# A minibinder against the RecX tyrosine site

A tyrosine projected from a helix of regulatory protein RecX, from a Flavobacteriales bacterium, with arginines on either side and a phenylalanine nearby. A 63-residue minibinder met this surface with two helices and a loop. All structures and binding changes described here came from computation, not experiment.

Target sequence: MGNLPDNKLLLTKASRFCAYRDRCHQEVRKKLLDLGASSDQSEEVLAELIGLGFVNEERFAQLYASGKFRQKRWGRNRIILELRKRGLTEYCIEQGLKEISNTDYLSTLEFLIAKKRKTLAPGKQAVIDQKTGNYCIQKGYEPDLVWQLVKKVDKPSR

Starting binder: DEEEEEEEIGDWSEEEKEMYQLYKQLDKKLKKKGYSDFEVIKILLYLKNKGPSPNSFKKILEQ

Backbone model:
């Protein structure tokens, strides 16, 4: 293993890494280990970055949830799954989800249902509804809400 | 499905990509002016806490 890197150098490089883009703890740990840090060093430097304000997982969750909902039109279930994979606490995830208004959420889901229906070939309504609903569920929308709205969002008569 | 969605490594928005490049440009500019790593890091933290828009950031780069 040669020489371990100096903590000041690790802090400098990780501070830049965090400044260029918001990072969760997992990303910062990986970056520090990639820079050659020991496990103990990575925890020490991460703690310092948190204290300085470069890393904040509540802020990360808020930006992540808002961004994925607005830019990719993800539903809450997919946002939750991805934040859990990154090791965020349930508290941070809940704070992130609060950035998505219920009104915007329902409007976006209705839009996705209508848009998906337009891309599907003509056929039996039950098949079209099933494919439309499955698409929305795969984007992370709650199944009970999806099936309720698929039933209510009418398609032109066939 | 023939409507393929691009997946960028990191899955970044256009604004996130733009801000990333702007922070890197400022970092390079400050180093060229002779600022130490410590001084650059303090400036970057200050800007991160203020949360500038891309347009506001570009005005800072002109200074």
């Amino acid at each position: 293993m040669g020489n371990l890197p100096d903590n000041k150098l690790l802090l400098t490089k990780a501070s830049r890494f965090c400044a260029y883009r918001d990072r969760c703890h997992q990303e910062v740990r990986k970056k520090l280990l990639d820079l050659g840090a020991s496990s103990d060093q990575s925890e020490e430097v991460l703690a310092e970055l948190i204290g300085l304000g470069f890393v904040n997982e509540e802020r990360f969750a808020q930006l992540y949830a808002s961004g994925k909902f607005r830019q990719k039109r993800w539903g809450r279930n997919r946002i939750i799954l991805e934040l859990r994979k990154r090791g965020l606490t349930e508290y941070c995830i809940e704070q992130g989800l609060k950035e998505i208004s219920n009104t915007d959420y329902l409007s976006t889901l209705e839009f996705l249902i209508a848009k998906k229906r337009k891309t599907l070939a003509p056929g039996k309504q039950a098949v079209i509804d099933q494919k439309t609903g499955n698409y929305c569920i795969q984007k992370g929308y709650e199944p009970d809400l999806v099936w309720q709205l698929v039933k209510k969002v009418d398609k032109p008569s066939r | 499905d023939e409507e393929e969605e691009e997946e960028e490594i990191g899955d970044w928005s256009e604004e996130e990509k733009e801000m990333y490049q702007l922070y890197k440009q400022l970092d390079k500019k400050l180093k060229k002016k002779g600022y130490s790593d410590f001084e650059v890091i303090k400036i970057l933290l200050y800007l991160k806490n203020k949360g500038p828009s891309p347009n506001s950031f570009k005005k800072i780069l002109e200074q």

Each mutant was made from the best design so far, called the parent sequence, and compared with it. Replacements were always in the binder.

## 1. Leucine in place of Lys48

Lys48, on the binder's second helix, formed a salt bridge with the target's Asp22 and a hydrogen bond to the Cys18 backbone. It also lay against the target's Ala19 and Phe54, near the like-charged Arg59. Were the binder to take on leucine here, the predicted result would be a large loss of binding.

The mutant could not be placed reliably on the target. Leucine can neither pair with a carboxylate nor donate a side-chain hydrogen bond, which probably outweighed any relief from repulsion. Lys48 stayed.

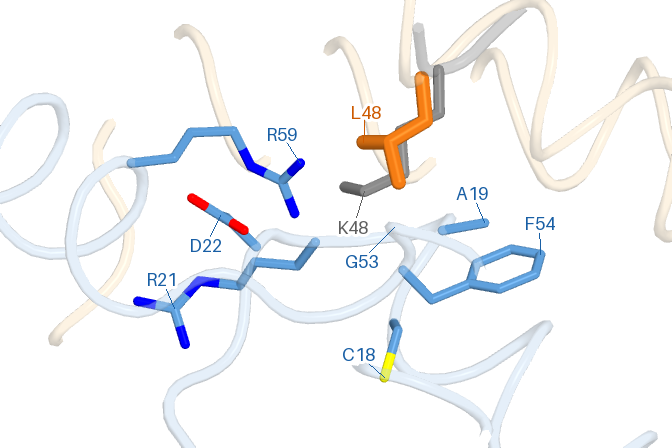
Leucine (orange) in place of Lys48 (gray), with target residues in blue, including Cys18, Asp22, Phe54 and Arg59. Here and below, any dashes link polar atoms that lie close in one sampled model; the text counts only contacts that most of the models share.

## 2. Threonine in place of Ser53

Ser53 sat in a binder loop without lasting contact with the target. Set against the parent sequence, the threonine mutant was predicted to bind about the same.

Threonine also stayed clear of the target, so its extra methyl group presumably had nothing to act on. It was not kept.

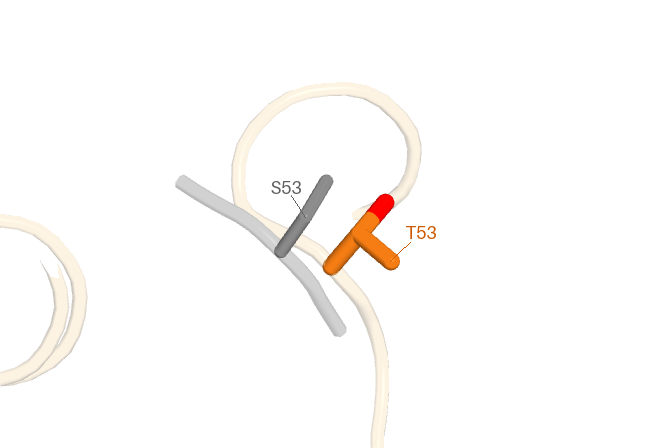
Threonine in place of Ser53, with no target residue close enough to draw.

## 3. Valine in place of Ile41 and methionine in place of Lys48

Ile41, on the second helix, rested on the target's Thr12, Ser15 and Phe54, while Lys48 paired with the target's Asp22. With both replacements, the binder ended up binding far worse in the model.

No dependable bound arrangement emerged, and both were dropped. Methionine has much of lysine's reach but no charge, so the missing salt bridge was again a plausible cause. The shorter valine may also have contributed.

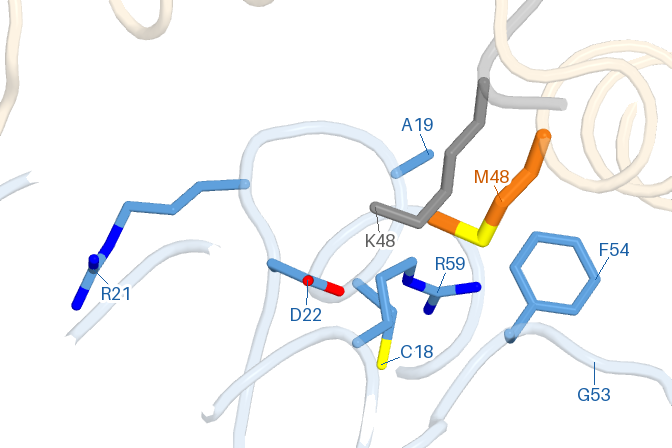
Methionine in place of Lys48, with target residues including Ala19, Asp22 and Arg59.

## 4. Histidine in place of Glu3

Glu3, in the binder's acidic N-terminal stretch, had no regular partner on the target. Once histidine was considered, binding was expected to stay about level with the parent sequence.

Histidine found no partner either, suggesting that this charge mattered little. Glu3 remained.

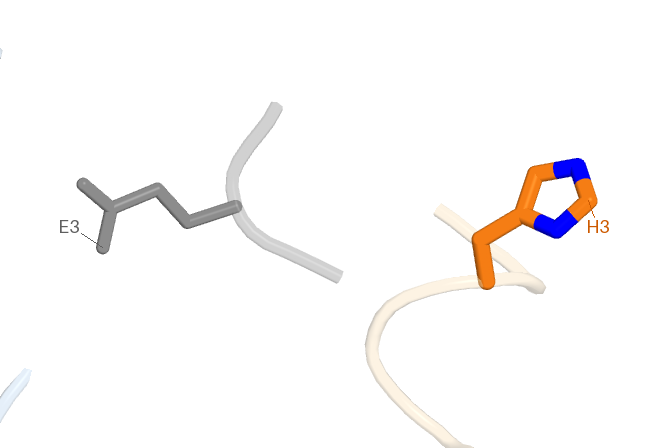
Histidine in place of Glu3, with the old binder laid onto the new pose and no target residue close enough to draw.

## 5. Aspartate in place of Trp12 and phenylalanine in place of Tyr23

Trp12, in the binder's loop, leaned on the target's Arg21. Tyr23, on the first helix, touched the target's Tyr20. Introducing both replacements decreased the predicted affinity.

Asp12 formed a salt bridge with Arg21 and Phe23 kept the ring contact, but the binder shifted. Its Glu16 switched from the target's Arg21 to Lys68, and its Asp11 approached the target's like-charged Glu82. The binder's Ser13 gained a hydrogen bond to the target's Gln71, while Lys48 lost the target's Cys18 and Phe54. An aromatic face may suit Arg21 better than another acid, though the two replacements could not be separated. Neither was kept.

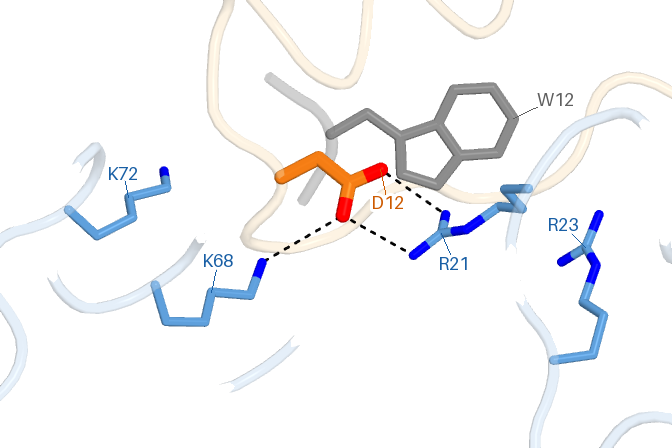
Aspartate in place of Trp12, with the target's Arg21, Arg23, Lys68 and Lys72.

## 6. Tryptophan in place of Tyr20 and leucine in place of Lys24

The binder's own Tyr20 and its Lys24, a turn apart on the first helix, both pressed against the target's Tyr20. The double mutant was predicted to be a far weaker binder than the parent sequence.

Its position on the target was uncertain, leaving no contacts to interpret. A larger ring and a branched side chain might have crowded the target's tyrosine. Both were discarded.

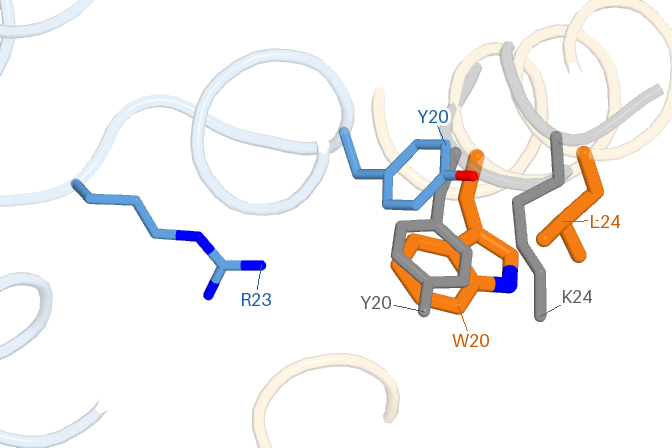
Tryptophan and leucine in place of the binder's Tyr20 and Lys24, with the target's Tyr20 and Arg23.

## 7. Leucine in place of Lys24

This mutant changed only Lys24, whose side chain lay along the target's Tyr20. Were the binder to take on leucine alone, the expected result would be a loss of binding.

Leu24 still touched that tyrosine, but the binder's Asp27 no longer packed against it. Lysine's flexible, unbranched chain may have shared the space more easily, and it was retained. The milder loss suggested that tryptophan had added to the damage in the previous mutant.

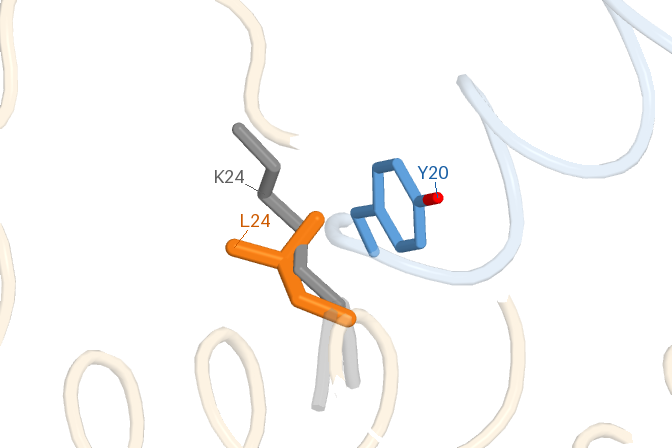
Leucine in place of Lys24, with the target's Tyr20.

## 8. Leucine in place of Lys31 and phenylalanine in place of Leu45

Lys31, on the first helix, held its positive charge near the target's Arg16. Leu45, on the second, touched the target's Phe54. Against the parent sequence, this mutant was predicted to bind tighter.

Leu31 only grazed Arg16, while Phe45 spread across the target's Cys18, Ala19 and Phe54. The binder shifted, and its Ser13 gained a hydrogen bond to the target's Gln71. Lys48 moved closer against the target's Asp22, giving up Cys18 and Phe54. Less repulsion, fuller nonpolar packing or both could have explained the gain. Both replacements entered the parent sequence.

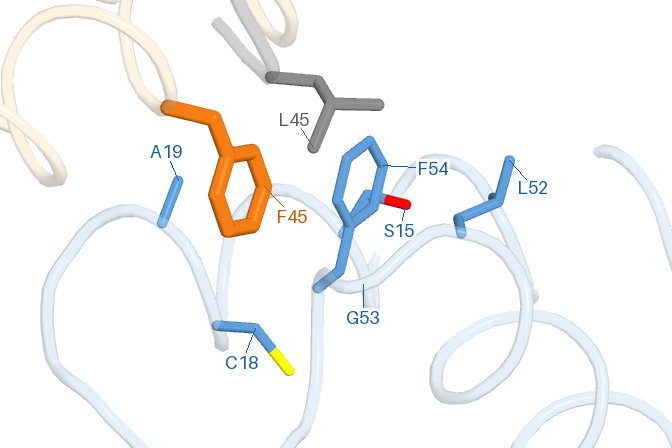
Phenylalanine in place of Leu45, with target residues including Cys18, Ala19, Gly53 and Phe54.

## 9. Glutamate in place of Asp1

Asp1, at the binder's N-terminus, made no persistent target contact. As for glutamate here, the binder ended up with about the same predicted binding as before.

The longer acid made no persistent contact either, consistent with a terminus outside the interface. It was not carried forward.

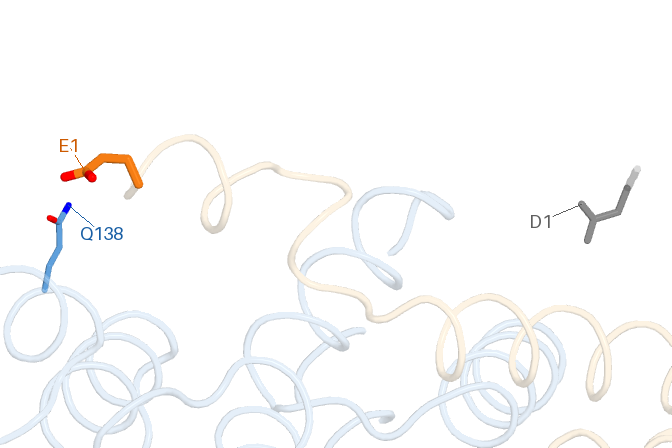
Glutamate in place of Asp1, with the target's Gln138 and the old binder laid onto the new pose.

## 10. Valine in place of Leu44

Leu44, on the second helix, lay against the target's Ala19 and Tyr20. Once valine was considered, binding was expected to increase relative to the parent sequence.

Val44 kept both contacts. The neighboring Phe45 left the target's Cys18 and reached Gly53 and Arg59, while Lys48 eased away from Asp22 but kept the salt bridge. The smaller side chain may have let the helix settle more comfortably. Val44 joined the parent sequence.

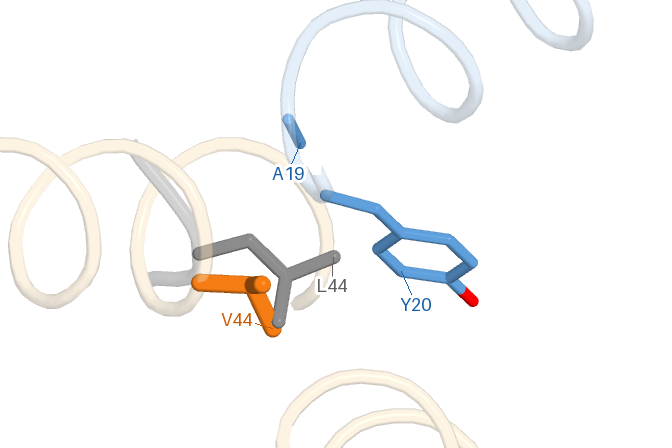
Valine in place of Leu44, with the target's Ala19 and Tyr20.

## 11. Leucine in place of Lys48

In the updated parent sequence, Lys48 touched the target's Ala19 and Arg21 and paired with Asp22, still near Arg59. Introducing leucine sharply decreased the computed affinity.

Again no credible complex resulted, and lysine stayed. Because this parent already lacked the hydrogen bond to the target's Cys18, the salt bridge looked the likelier reason lysine mattered.

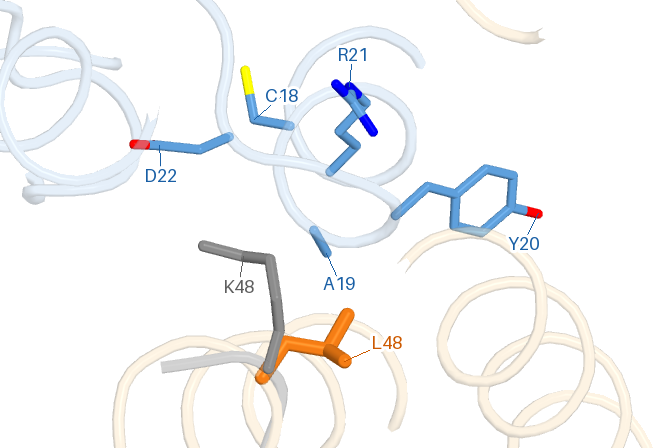
Leucine in place of Lys48, with target residues including Ala19, Arg21 and Asp22.

## 12. Leucine in place of Tyr23 and glutamine in place of Asn49

The binder's Tyr23 met the target's Tyr20, while Asn49, on the second helix, only brushed the target's Asp22 and Arg59. This mutant was modelled as a weaker binder than the parent sequence.

Leu23 kept the tyrosine contact and Gln49 stayed marginal. The binder shifted, with Lys48 meeting the target's Tyr20 and Phe45 leaving its Arg59. Losing the aromatic ring was one possible cause, though this pair alone could not establish it. Neither was adopted.

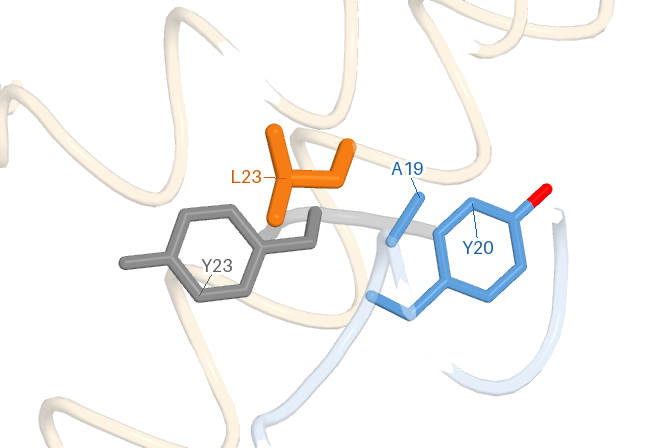
Leucine in place of Tyr23, with the target's Ala19 and Tyr20.

## 13. Leucine in place of Glu15 and glutamate in place of Asp27

On the first helix, Glu15 skimmed the target's Gln71. Asp27 fitted against the target's Arg16 and Tyr20, with a salt bridge to the former and a hydrogen bond to the latter. Were the binder to take on both replacements, the predicted result would be a large loss of binding.

Leu15 had no regular contact. Glu27 kept both polar bonds but lost the close packing, and the binder moved. Its Asp11 and Ser13 lost hydrogen bonds to the target's Lys68 and Gln71, and Asp37 left the target's Thr12. The longer acid may have pushed the binder out of register, although Leu15 could have shared responsibility. Both were rejected.

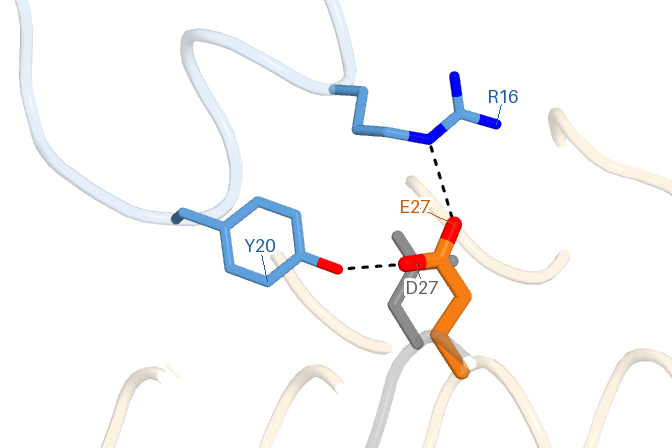
Glutamate in place of Asp27, with the target's Arg16 and Tyr20.

## 14. Arginine in place of Gln21 and glutamine in place of Asn49

Gln21, on the first helix, had no stable target contact, and Asn49 lay at the edge of the target's Asp22 and Arg59. The mutant and the parent sequence were predicted to bind about equally.

The new arginine found no partner. Gln49 rested on the target's Arg59 and Lys48 reached its Tyr20, while Phe45 lost its Gly53. These small exchanges apparently brought no net benefit, and the parent sequence stood.

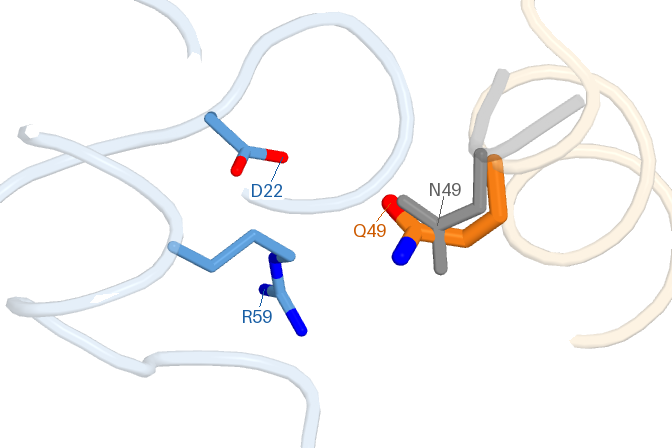
Glutamine in place of Asn49, with the target's Asp22 and Arg59.

## 15. Leucine in place of Tyr23

Here Tyr23, beside the target's Tyr20, was changed by itself. With leucine there, the binder ended up with worse predicted binding.

Leu23 still touched the tyrosine, but the binder shifted. Lys48 also met that ring, and Ser13 lost its hydrogen bond to the target's Gln71. This replacement could thus have accounted for the loss in mutant 12. Tyrosine stayed, its flat ring probably seating the helix better.

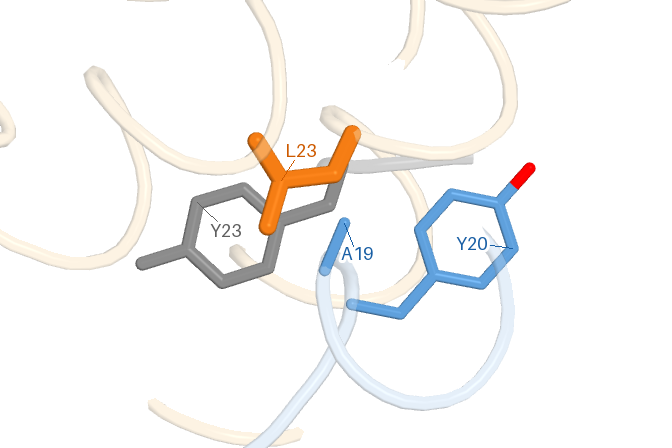
Leucine in place of Tyr23, with the target's Ala19 and Tyr20.

## 16. Aspartate in place of Glu5

Glu5, in the N-terminal stretch, had no consistent target contact. Once aspartate was considered, binding was expected to remain roughly level.

Asp5 just reached the target's Lys72, and the binder's Phe38 picked up the target's Leu11. These contacts were presumably too peripheral to matter. Glu5 was retained.

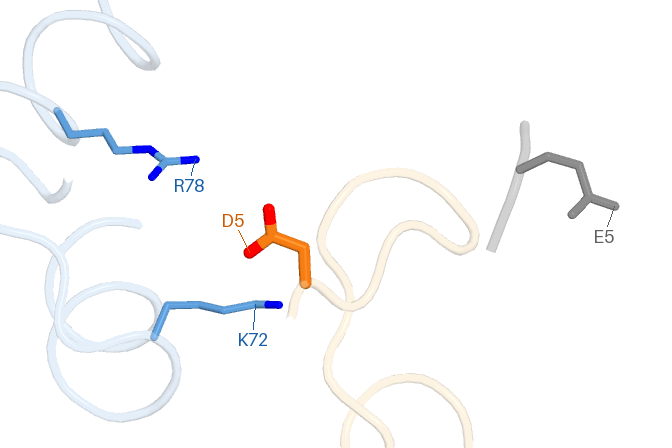
Aspartate in place of Glu5, with the target's Lys72 and Arg78 and the old binder laid onto the new pose.

## 17. Methionine in place of Lys42

Lys42, on the second helix, made only glancing contact with the target's Phe54. Introducing methionine greatly decreased the predicted affinity.

Met42 packed against Phe54 and Lys48 reached the target's Tyr20, but Phe45 lost the target's Gly53 and Arg59. Methionine may have disturbed the neighboring ring's fit, though the contacts did not explain so large a drop. Lys42 stayed.

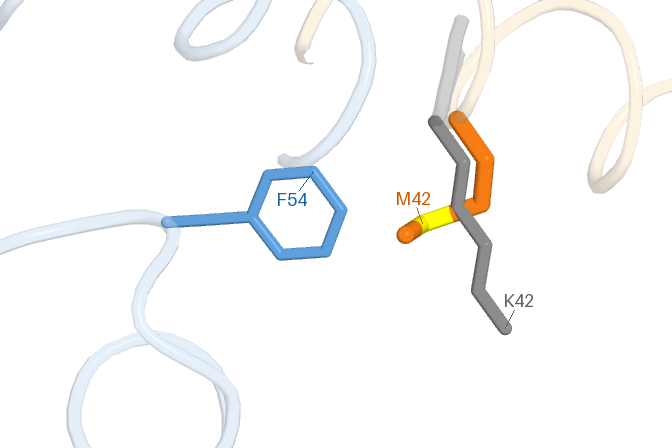
Methionine in place of Lys42, with the target's Phe54.

## The final design and what the target wanted

The best design was mutant 10, carrying leucine in place of Lys31, valine in place of Leu44 and phenylalanine in place of Leu45. It was predicted to bind far better than the starting design, with a confidently modelled interface.

Final binder: DEEEEEEEIGDWSEEEKEMYQLYKQLDKKLLKKGYSDFEVIKIVFYLKNKGPSPNSFKKILEQ

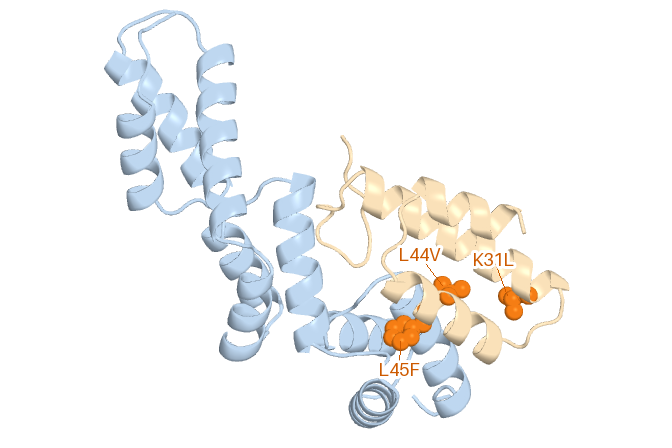
The final complex, with the target pale blue, the binder pale orange and the side chains that differ from the start as orange spheres.

The predictions most clearly favored lysine at binder position 48, opposite the target's Asp22. Around the target's Tyr20, they favored keeping the binder's Tyr20, Tyr23 and Lys24, along with the short acid Asp27. That acid and the binder's Asp37 both paired with the target's Arg16.

On the second helix, the favored arrangement put Ile41 over the target's Thr12, Ser15 and Phe54, a small valine at 44 against its Ala19, and an aromatic ring at 45 beside its Gly53 and Phe54. That ring was favored together with an uncharged residue at 31. Near the binder's loop, Trp12 and Glu16 engaged the target's Arg21, while Asp11 and Ser13 held its Lys68 and Gln71.

The predictions disfavored nonpolar replacements for Lys24, Lys42 and Lys48, and leucine at 23. Aspartate at 12, tryptophan at 20 and glutamate at 27 were also suspect, though each was tested only in a pair. The replacements tried at positions 1, 3, 5 and 53 made little predicted difference.